User: The target is a polyketide synthase subunit from Burkholderia gladioli, possibly just one domain of it, and the binder is a nanobody of 125 residues.

Target sequence: MMQTTLAAVQPDTEKALEIQNWMIAYLVKQSGIDYAEINLDKEFIDYGFDSAAALRMVGDLEDYLERKLSPSLPYEYPTVAQLSRALAVGR

Starting nanobody: DVQLVESGGGLVNPGGSLRLSCAASGRTSITLTMGWFRQAPGKEREFVVAILGDVPLTDAVSLEGRFTISRDNAKNTVYLQINSLRPEDTAVYYCASVLNLVNGRRIDPSQVNYWGQGTLVTVSS

Predicted complex (target, then binder):
């Protein structure tokens, strides 16, 4: 039975996994994070993201997904796992 | 779905080099993570190297840097350059596509979503 809260990560879909992998590549290439340090449940702020980095990532996500995104998304879904799943369902 | 087609295998002398190719077709939007595995006679299929986007993911220190992965996005093709070949490199080499990457860990064969048919590399003695 699914929990009634949003704390649990929804089941993976191919779309969510595509976005997840894009974000991992983004963290490694654009933000300079060692792949070995990537953790899907680690919050963006724990990677050292500030407001400018978060906004830049949203902008780059908009270009990748070819749709507009709320700049609040990385604060509502502060990990790769959470954000990729949210984006996959249209957030 | 994705189709992966390996090529470039063959018979090579020890100390030689070989470049394997893996052409991806179909839904290539899900081929961001691709990699190479190999299976030597009598052994289990083992991870060799992978690439995420254009970032190589290398965790096989025992291979001593002899294996280099690269990709050509225009051709949807990933390459494995194998240098300084040794008889123990004899194996069937498989191209793989992996959707679910987990925490920078070594990629296990059970995580692979799509396999190629394999290409045989034989290093003569």
């Amino acid at each position: 039975m699914m929990q009634t809260t949003l704390a649990a990560v929804q089941p993976d879909t191919e779309k969510a996994l595509e976005i997840q992998n894009w974000m991992i590549a983004y963290l490694v290439k654009q933000s300079g994070i060692d792949y070995a340090e990537i953790n899907l449940d680690k919050e963006f702020i724990d990677y050292g993201f500030d407001s400018a980095a978060a906004l830049r990532m949203v902008g780059d996500l908009e270009d990748y997904l070819e749709r507009k995104l709320s700049p609040s998304l990385p604060y509502e879904y502060p990990t790769v796992a959470q954000l990729s799943r949210a984006l996959a369902v249209g957030r | 779905d994705v189709q992966l087609v390996e090529s470039g295998g063959g018979l090579v002398n020890p100390g030689g080099s070989l470049r394997l190719s893996c052409a991806a077709s179909g839904r290539t939007s899900i081929t961001l993570t691709m990699g190479w595995f190999r299976q030597a006679p009598g052994k289990e299929r083992e991870f060799v190297v992978a690439i995420l986007g254009d970032v190589p993911l290398t965790d096989a220190v025992s291979l001593e840097g002899r294996f280099t992965i690269s990709r050509d996005n225009a051709k949807n093709t990933v390459y494995l350059q194998i240098n300084s070949l040794r008889p123990e490199d004899t194996a069937v080499y498989y191209c793989a596509s992996v959707l679910n990457l987990v925490n920078g860990r070594r990629i296990d064969p059970s995580q692979v979503n799509y396999w190629g048919q394999g290409t045989l590399v034989t290093v003569s003695s």

Where is the site?

Model: It covers a helical stretch of the target from Glu14 to Lys29 and neighbouring residues, including Asp34 to Asp41. Numbering runs sequentially along each chain, without an antibody scheme. Every structure and binding change here is a computed prediction, not an observation.

User: Tell me whether changing the binder's methionine 34 to isoleucine and glutamine 111 to serine affects binding.

Model: It seems to: predicted binding improves greatly, and this design becomes the incumbent, the best so far. The starting nanobody has no reliable placement on the target, whereas this one does. Neither Ile34 in CDR1 nor Ser111 in CDR3 touches the target consistently, so contacts don't explain the gain. The pair may act through the binder's own shape.

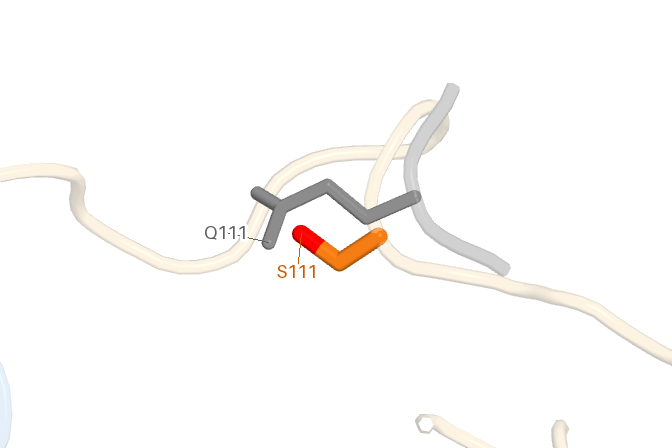
Glutamine 111 to serine, with the old side chain gray and the new one orange; target residues, blue in these close-ups, are too distant to appear. In every panel, a dashed line is a polar contact in that particular model; a bond that most other predictions lack is treated as absent in the text.

User: What's the effect of arginine 106 to lysine with tyrosine 114 to phenylalanine?

Model: Negative, by prediction. In CDR3, Arg106 forms a salt bridge with the target's Asp34 and rests against its Ala36, while Tyr114 hydrogen-bonds to its Glu14. Neither replacement keeps a stable contact, and the binder's Ile107 lets go of the target's Tyr35. Lysine retains the charge but may lack arginine's reach, though either substitution could be responsible.

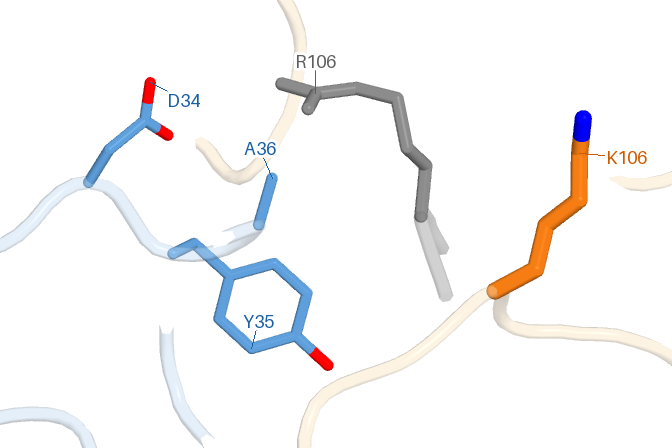
Arginine 106 to lysine, with the target's Asp34, Tyr35 and Ala36.

User: Is the design with tyrosine 114 to phenylalanine alone predicted to bind less well than the incumbent?

Model: Yes, much weaker binding is predicted, with no dependable pose. Phenylalanine lacks only the hydroxyl, which suggests that the hydrogen bond to the target's Glu14 helps anchor this design. The contacts leave unclear why this substitution fares worse alone than alongside Lys106.

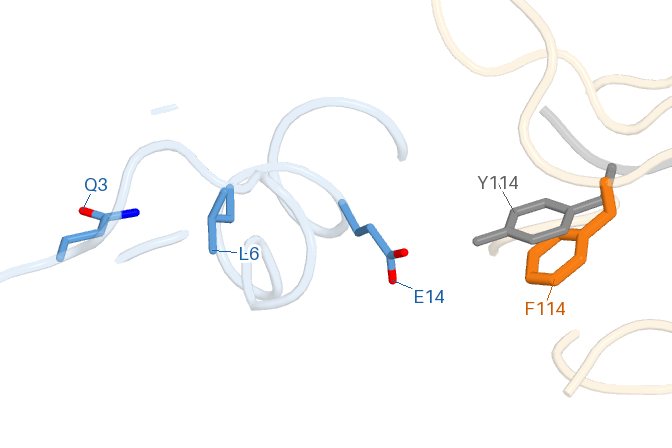
Tyrosine 114 to phenylalanine, with the target's Gln3, Leu6 and Glu14.

User: Do serine 29 to phenylalanine and arginine 106 to tyrosine affect binding?

Model: They seem to: predicted binding weakens sharply, and the pose becomes uncertain. The binder's Ser29, in CDR1, only grazes the target's Glu18, and a large nonpolar ring may sit badly beside that acid. Tyrosine, meanwhile, cannot reproduce Arg106's salt bridge to the target's Asp34.

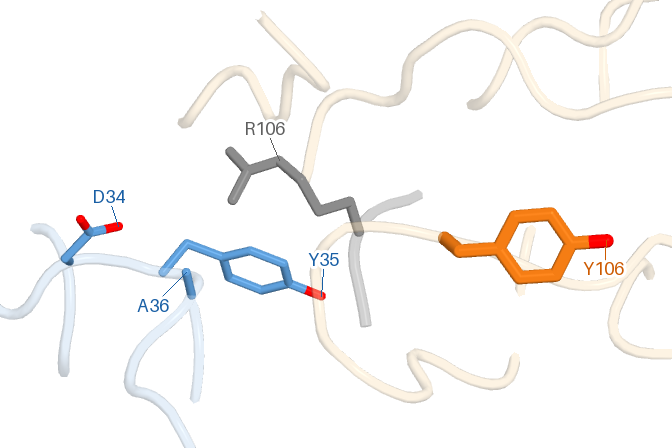
Arginine 106 to tyrosine, with the target's Asp34, Tyr35 and Ala36.

User: What's the effect of serine 29 to asparagine with threonine 31 to histidine?

Model: Negative, in the model. Both original CDR1 residues brush the target's Glu18. Asn29 finds no lasting partner, while His31 leans on the target's Tyr64. The binder's Thr33 gains a hydrogen bond to the target's Asn21, but Leu99 loses its backbone bond there and Arg106 loses its salt bridge. Those losses probably outweigh the gains.

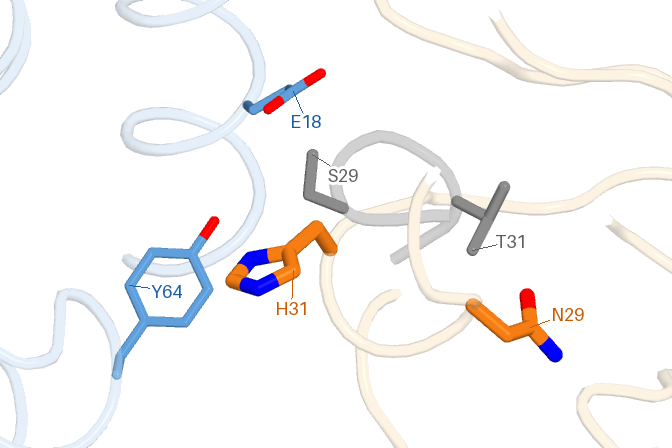
Threonine 31 to histidine and serine 29 to asparagine, with the target's Glu18 and Tyr64.

User: Would the design with threonine 33 to tyrosine be expected to bind less well than the incumbent?

Model: Yes, far weaker binding is expected, and no convincing pose remains. Thr33 in CDR1 lies at the edge of contact with the target's Asn21, where there may be no room for an aromatic ring.

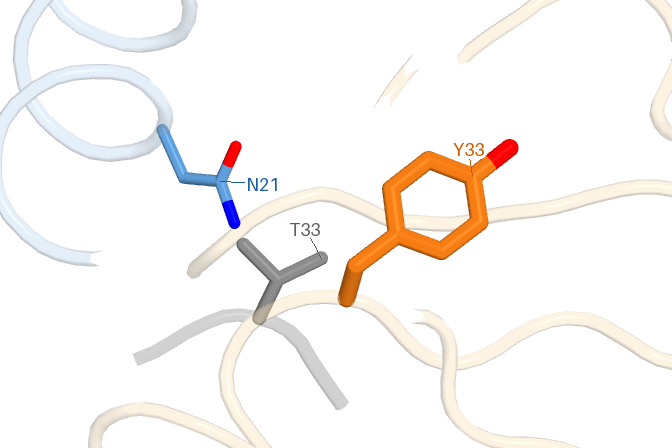
Threonine 33 to tyrosine, with the target's Asn21.

User: Tell me whether threonine 31 to isoleucine with threonine 33 to alanine affects binding.

Model: It seems to: predicted binding improves, and this becomes the incumbent. Ile31 grazes the target's Asn21 instead of Glu18, and Ala33 gives up threonine's faint contact. The pose shifts, so that the binder's Ser29 settles against Glu18, while Ile30 packs against the target's Leu17 and forms a backbone hydrogen bond with Asn21. The binder's Leu52 and Leu99 lose some packing. The benefit plausibly comes from reseating CDR1 along the helix.

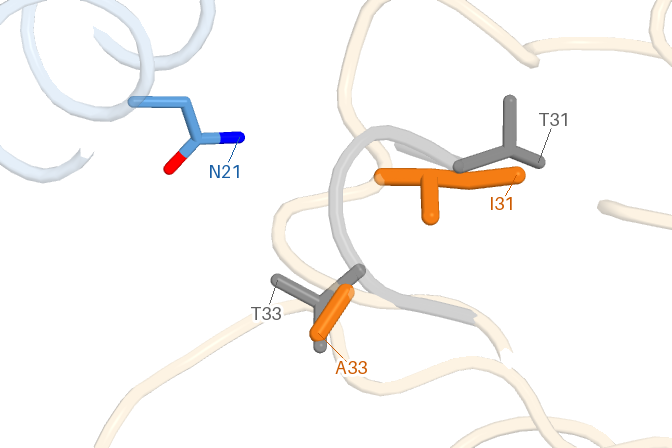
Threonine 31 to isoleucine and threonine 33 to alanine, with the target's Asn21.

User: What's the effect of serine 29 to tyrosine with aspartate 54 to tyrosine?

Model: Strongly negative, as modelled. The binder's Ser29 now hydrogen-bonds to the target's Glu18, and Asp54 in CDR2 forms a salt bridge with the target's Lys29. Tyr29 bonds to Glu14 instead, and Tyr54 holds nothing consistently. The binder shifts, also losing polar links to the target's Asp34, Tyr35 and Ala36. The added bulk may displace it.

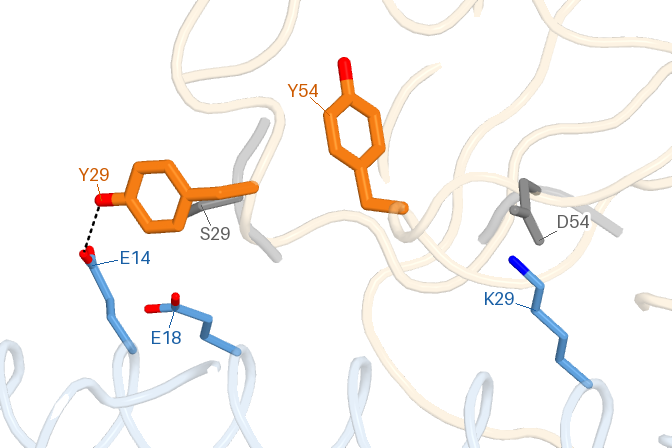
Serine 29 to tyrosine and aspartate 54 to tyrosine, with the target's Glu14, Glu18 and Lys29.

User: Is the design with isoleucine 30 to tyrosine and aspartate 54 to glutamate predicted to bind less well than the incumbent?

Model: Yes, weaker binding is predicted. Tyr30 lies against the target's Val9 and Glu14, giving up Ile30's packing on Leu17 and backbone bond to Asn21. Glu54 keeps the negative charge but loses the bridge to the target's Lys29, so matching charge is apparently not enough. Either loss could contribute.

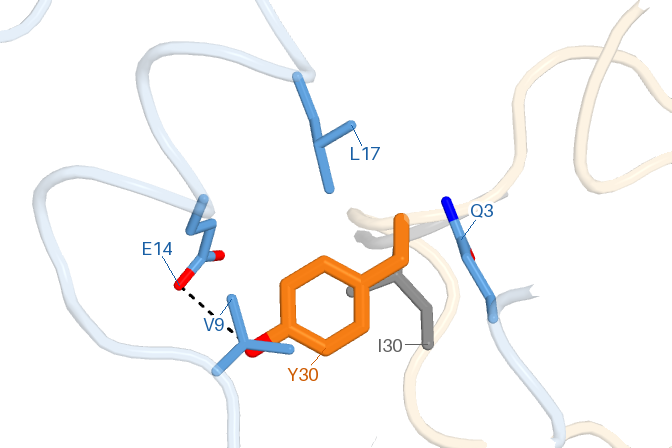
Isoleucine 30 to tyrosine, with the target's Gln3, Val9, Glu14 and Leu17.

User: Do aspartate 54 to arginine and glycine 104 to methionine affect binding?

Model: They seem to: predicted binding falls steeply, leaving no trustworthy pose. Arginine puts a positive charge where Asp54 pairs with the target's Lys29. Gly104 in CDR3 shares a backbone hydrogen bond with the target's Ala36, a close approach that methionine could obstruct. Repulsion and crowding are both plausible.

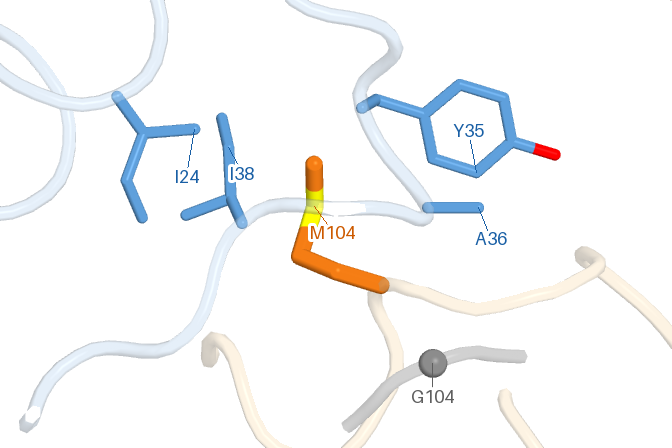
Glycine 104 to methionine, with the target's Ile24, Tyr35, Ala36 and Ile38.

User: What's the effect of isoleucine 31 to aspartate?

Model: Negative, and heavily so in the prediction. Where Ile31 only skims the target's Asn21, Asp31 makes a backbone hydrogen bond to it and also bonds to the target's Tyr64. However, it presses its negative charge against Glu18. The pose shifts, and the binder's Ser29 and Ile30 lose their packing on the helix. Repulsion likely outweighs the new bonds.

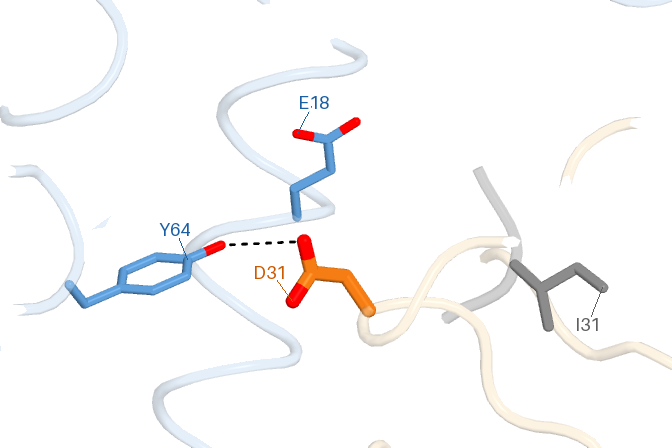
Isoleucine 31 to aspartate, with the target's Glu18 and Tyr64.

User: Would the design with isoleucine 31 to threonine be expected to bind less well than the incumbent?

Model: Yes, weaker binding is expected. Thr31 has no regular contact, and the pose moves. The binder's Arg27 gains a salt bridge with the target's Glu18, but Ile30 leaves the target's Leu17 and Asn21, and Leu32 leaves its Ile24. This reversal isolates position 31: with Ala33 present, isoleucine is preferred, perhaps because it positions its neighbours.

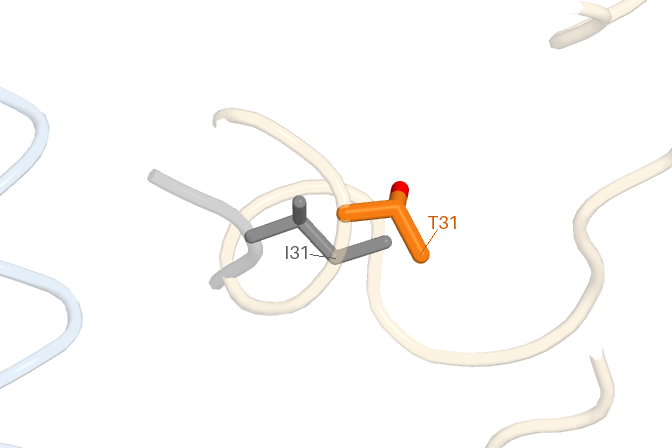
Isoleucine 31 to threonine, with no target residue near enough to show.

User: Tell me whether leucine 99 to isoleucine affects binding.

Model: It seems to: predicted binding improves, making this the incumbent. Leu99 in CDR3 hardly reaches the target's Asn21, whereas Ile99 makes a backbone hydrogen bond to it and packs against the target's Leu17. The binder's Leu52, Leu101 and Asn103 gain contacts with the target's Tyr35, Leu40 and Asn39 respectively, though Gly104 loses its backbone bond. Branching closer to the backbone may help set the loop's shape.

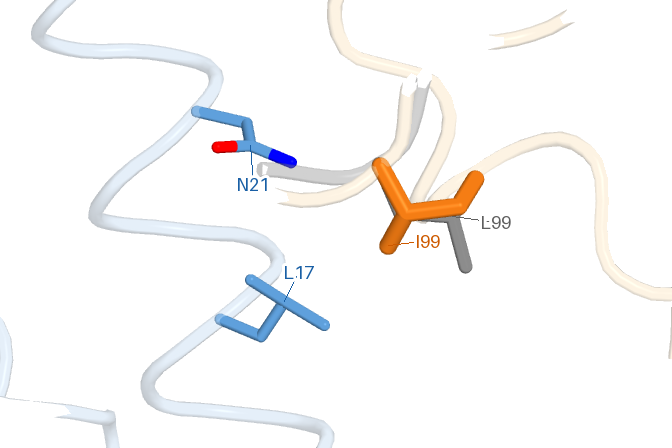
Leucine 99 to isoleucine, with the target's Leu17 and Asn21.

User: What's the effect of isoleucine 99 to asparagine with asparagine 100 to leucine?

Model: Very negative, by prediction. Polar Asn99 loses isoleucine's hold on the target's Leu17 and Asn21, and Leu100 loses asparagine's light touch on its Gln10 and Leu17. The pose shifts, pulling the binder's Ser29 off Glu18 and Ile30 off Leu17. Moving the hydrophobic side chain one place along apparently cannot preserve the fit.

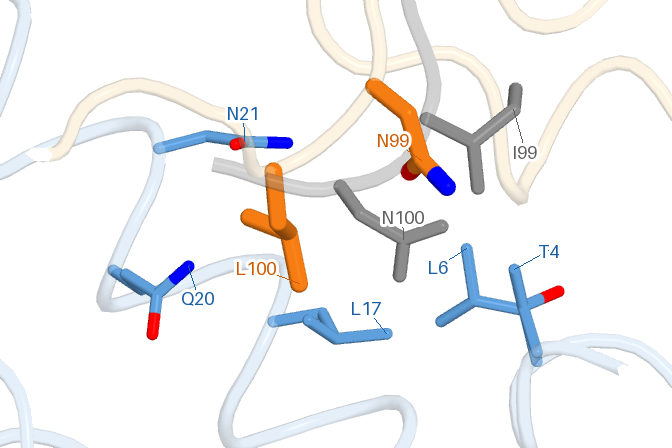
Isoleucine 99 to asparagine and asparagine 100 to leucine, with target residues including Leu17, Gln20 and Asn21.

User: Is the design with aspartate 54 to serine and aspartate 59 to isoleucine predicted to bind less well than the incumbent?

Model: No, comparable binding is predicted, and the incumbent stays. In CDR2, Ser54 trades the salt bridge with the target's Lys29 for a faint contact, and Ile59 loses aspartate's hydrogen bond and packing with the target's Tyr35. Arg106's bridge goes too. New contacts may compensate: the binder's Leu32 and Leu101 pack against Tyr35, and Gly104 makes a backbone bond with the target's Ile38. These salt bridges therefore look replaceable here.

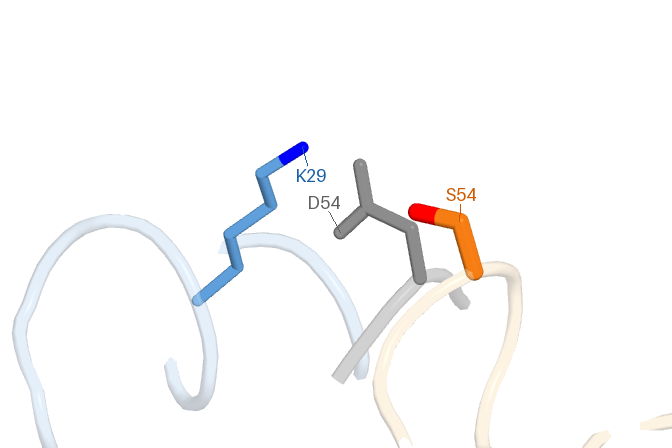
Aspartate 54 to serine, with the target's Lys29.

User: Do serine 29 to threonine and valine 55 to methionine affect binding?

Model: They seem to: predicted binding weakens. Thr29 loses serine's hydrogen bond to the target's Glu18 and merely brushes its Glu14 and Asn21. Val55 in CDR2 fits against the target's Val28 and Lys29, but Met55 keeps only Lys29. The binder's Ile99 also loses its backbone bond. Both positions may prefer compact side chains, though their effects aren't separated.

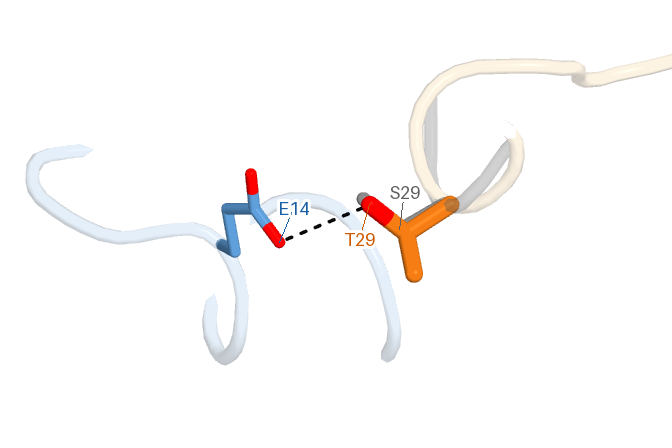
Serine 29 to threonine, with the target's Glu14.

User: Which design is best overall?

Model: The one carrying methionine 34 to isoleucine, glutamine 111 to serine, threonine 31 to isoleucine, threonine 33 to alanine and leucine 99 to isoleucine. It is predicted to bind far better than the start, with a confidently modelled interface.

Final sequence: DVQLVESGGGLVNPGGSLRLSCAASGRTSIILAIGWFRQAPGKEREFVVAILGDVPLTDAVSLEGRFTISRDNAKNTVYLQINSLRPEDTAVYYCASVINLVNGRRIDPSSVNYWGQGTLVTVSS

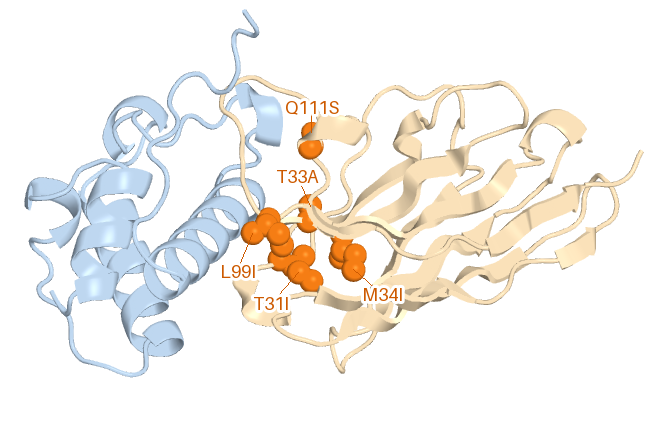
The final complex, with the target pale blue, the binder pale orange and the changed side chains as orange spheres.

User: What does this target want from a binder?

Model: The predictions favor aliphatic side chains along its helix and the adjoining stretch. The binder's Ile30 and Ile99 pack against the target's Leu17 and offer backbone hydrogen bonds to Asn21. The binder's Leu32, Leu52 and Leu101 gather around the target's Ile24, Val55 covers its Val28, and Leu57 and Ile107 meet its Tyr35.

Polar contacts surround this packing. From binder to target, Arg27 pairs with Glu14, Ser29 with Glu18, Asp54 with Lys29, Asp59 with Tyr35, Asn103 with Asn39 and Arg106 with Asp34, although some appear exchangeable for other contacts.

Within the binder, the predictions favor isoleucine at 31, a small residue at 33 and the Ile34 and Ser111 pair, despite little direct contact. They also favor keeping Tyr114, whose hydroxyl matters in an early design even though it is not among the final contacts. They disfavor an acid at 31, beside the target's Glu18, and an aromatic ring at 33. Less certainly, since those substitutions come in pairs, they disfavor enlarging 29, 30, 55 or 104, making 99 polar, or placing a positive charge opposite the target's Lys29.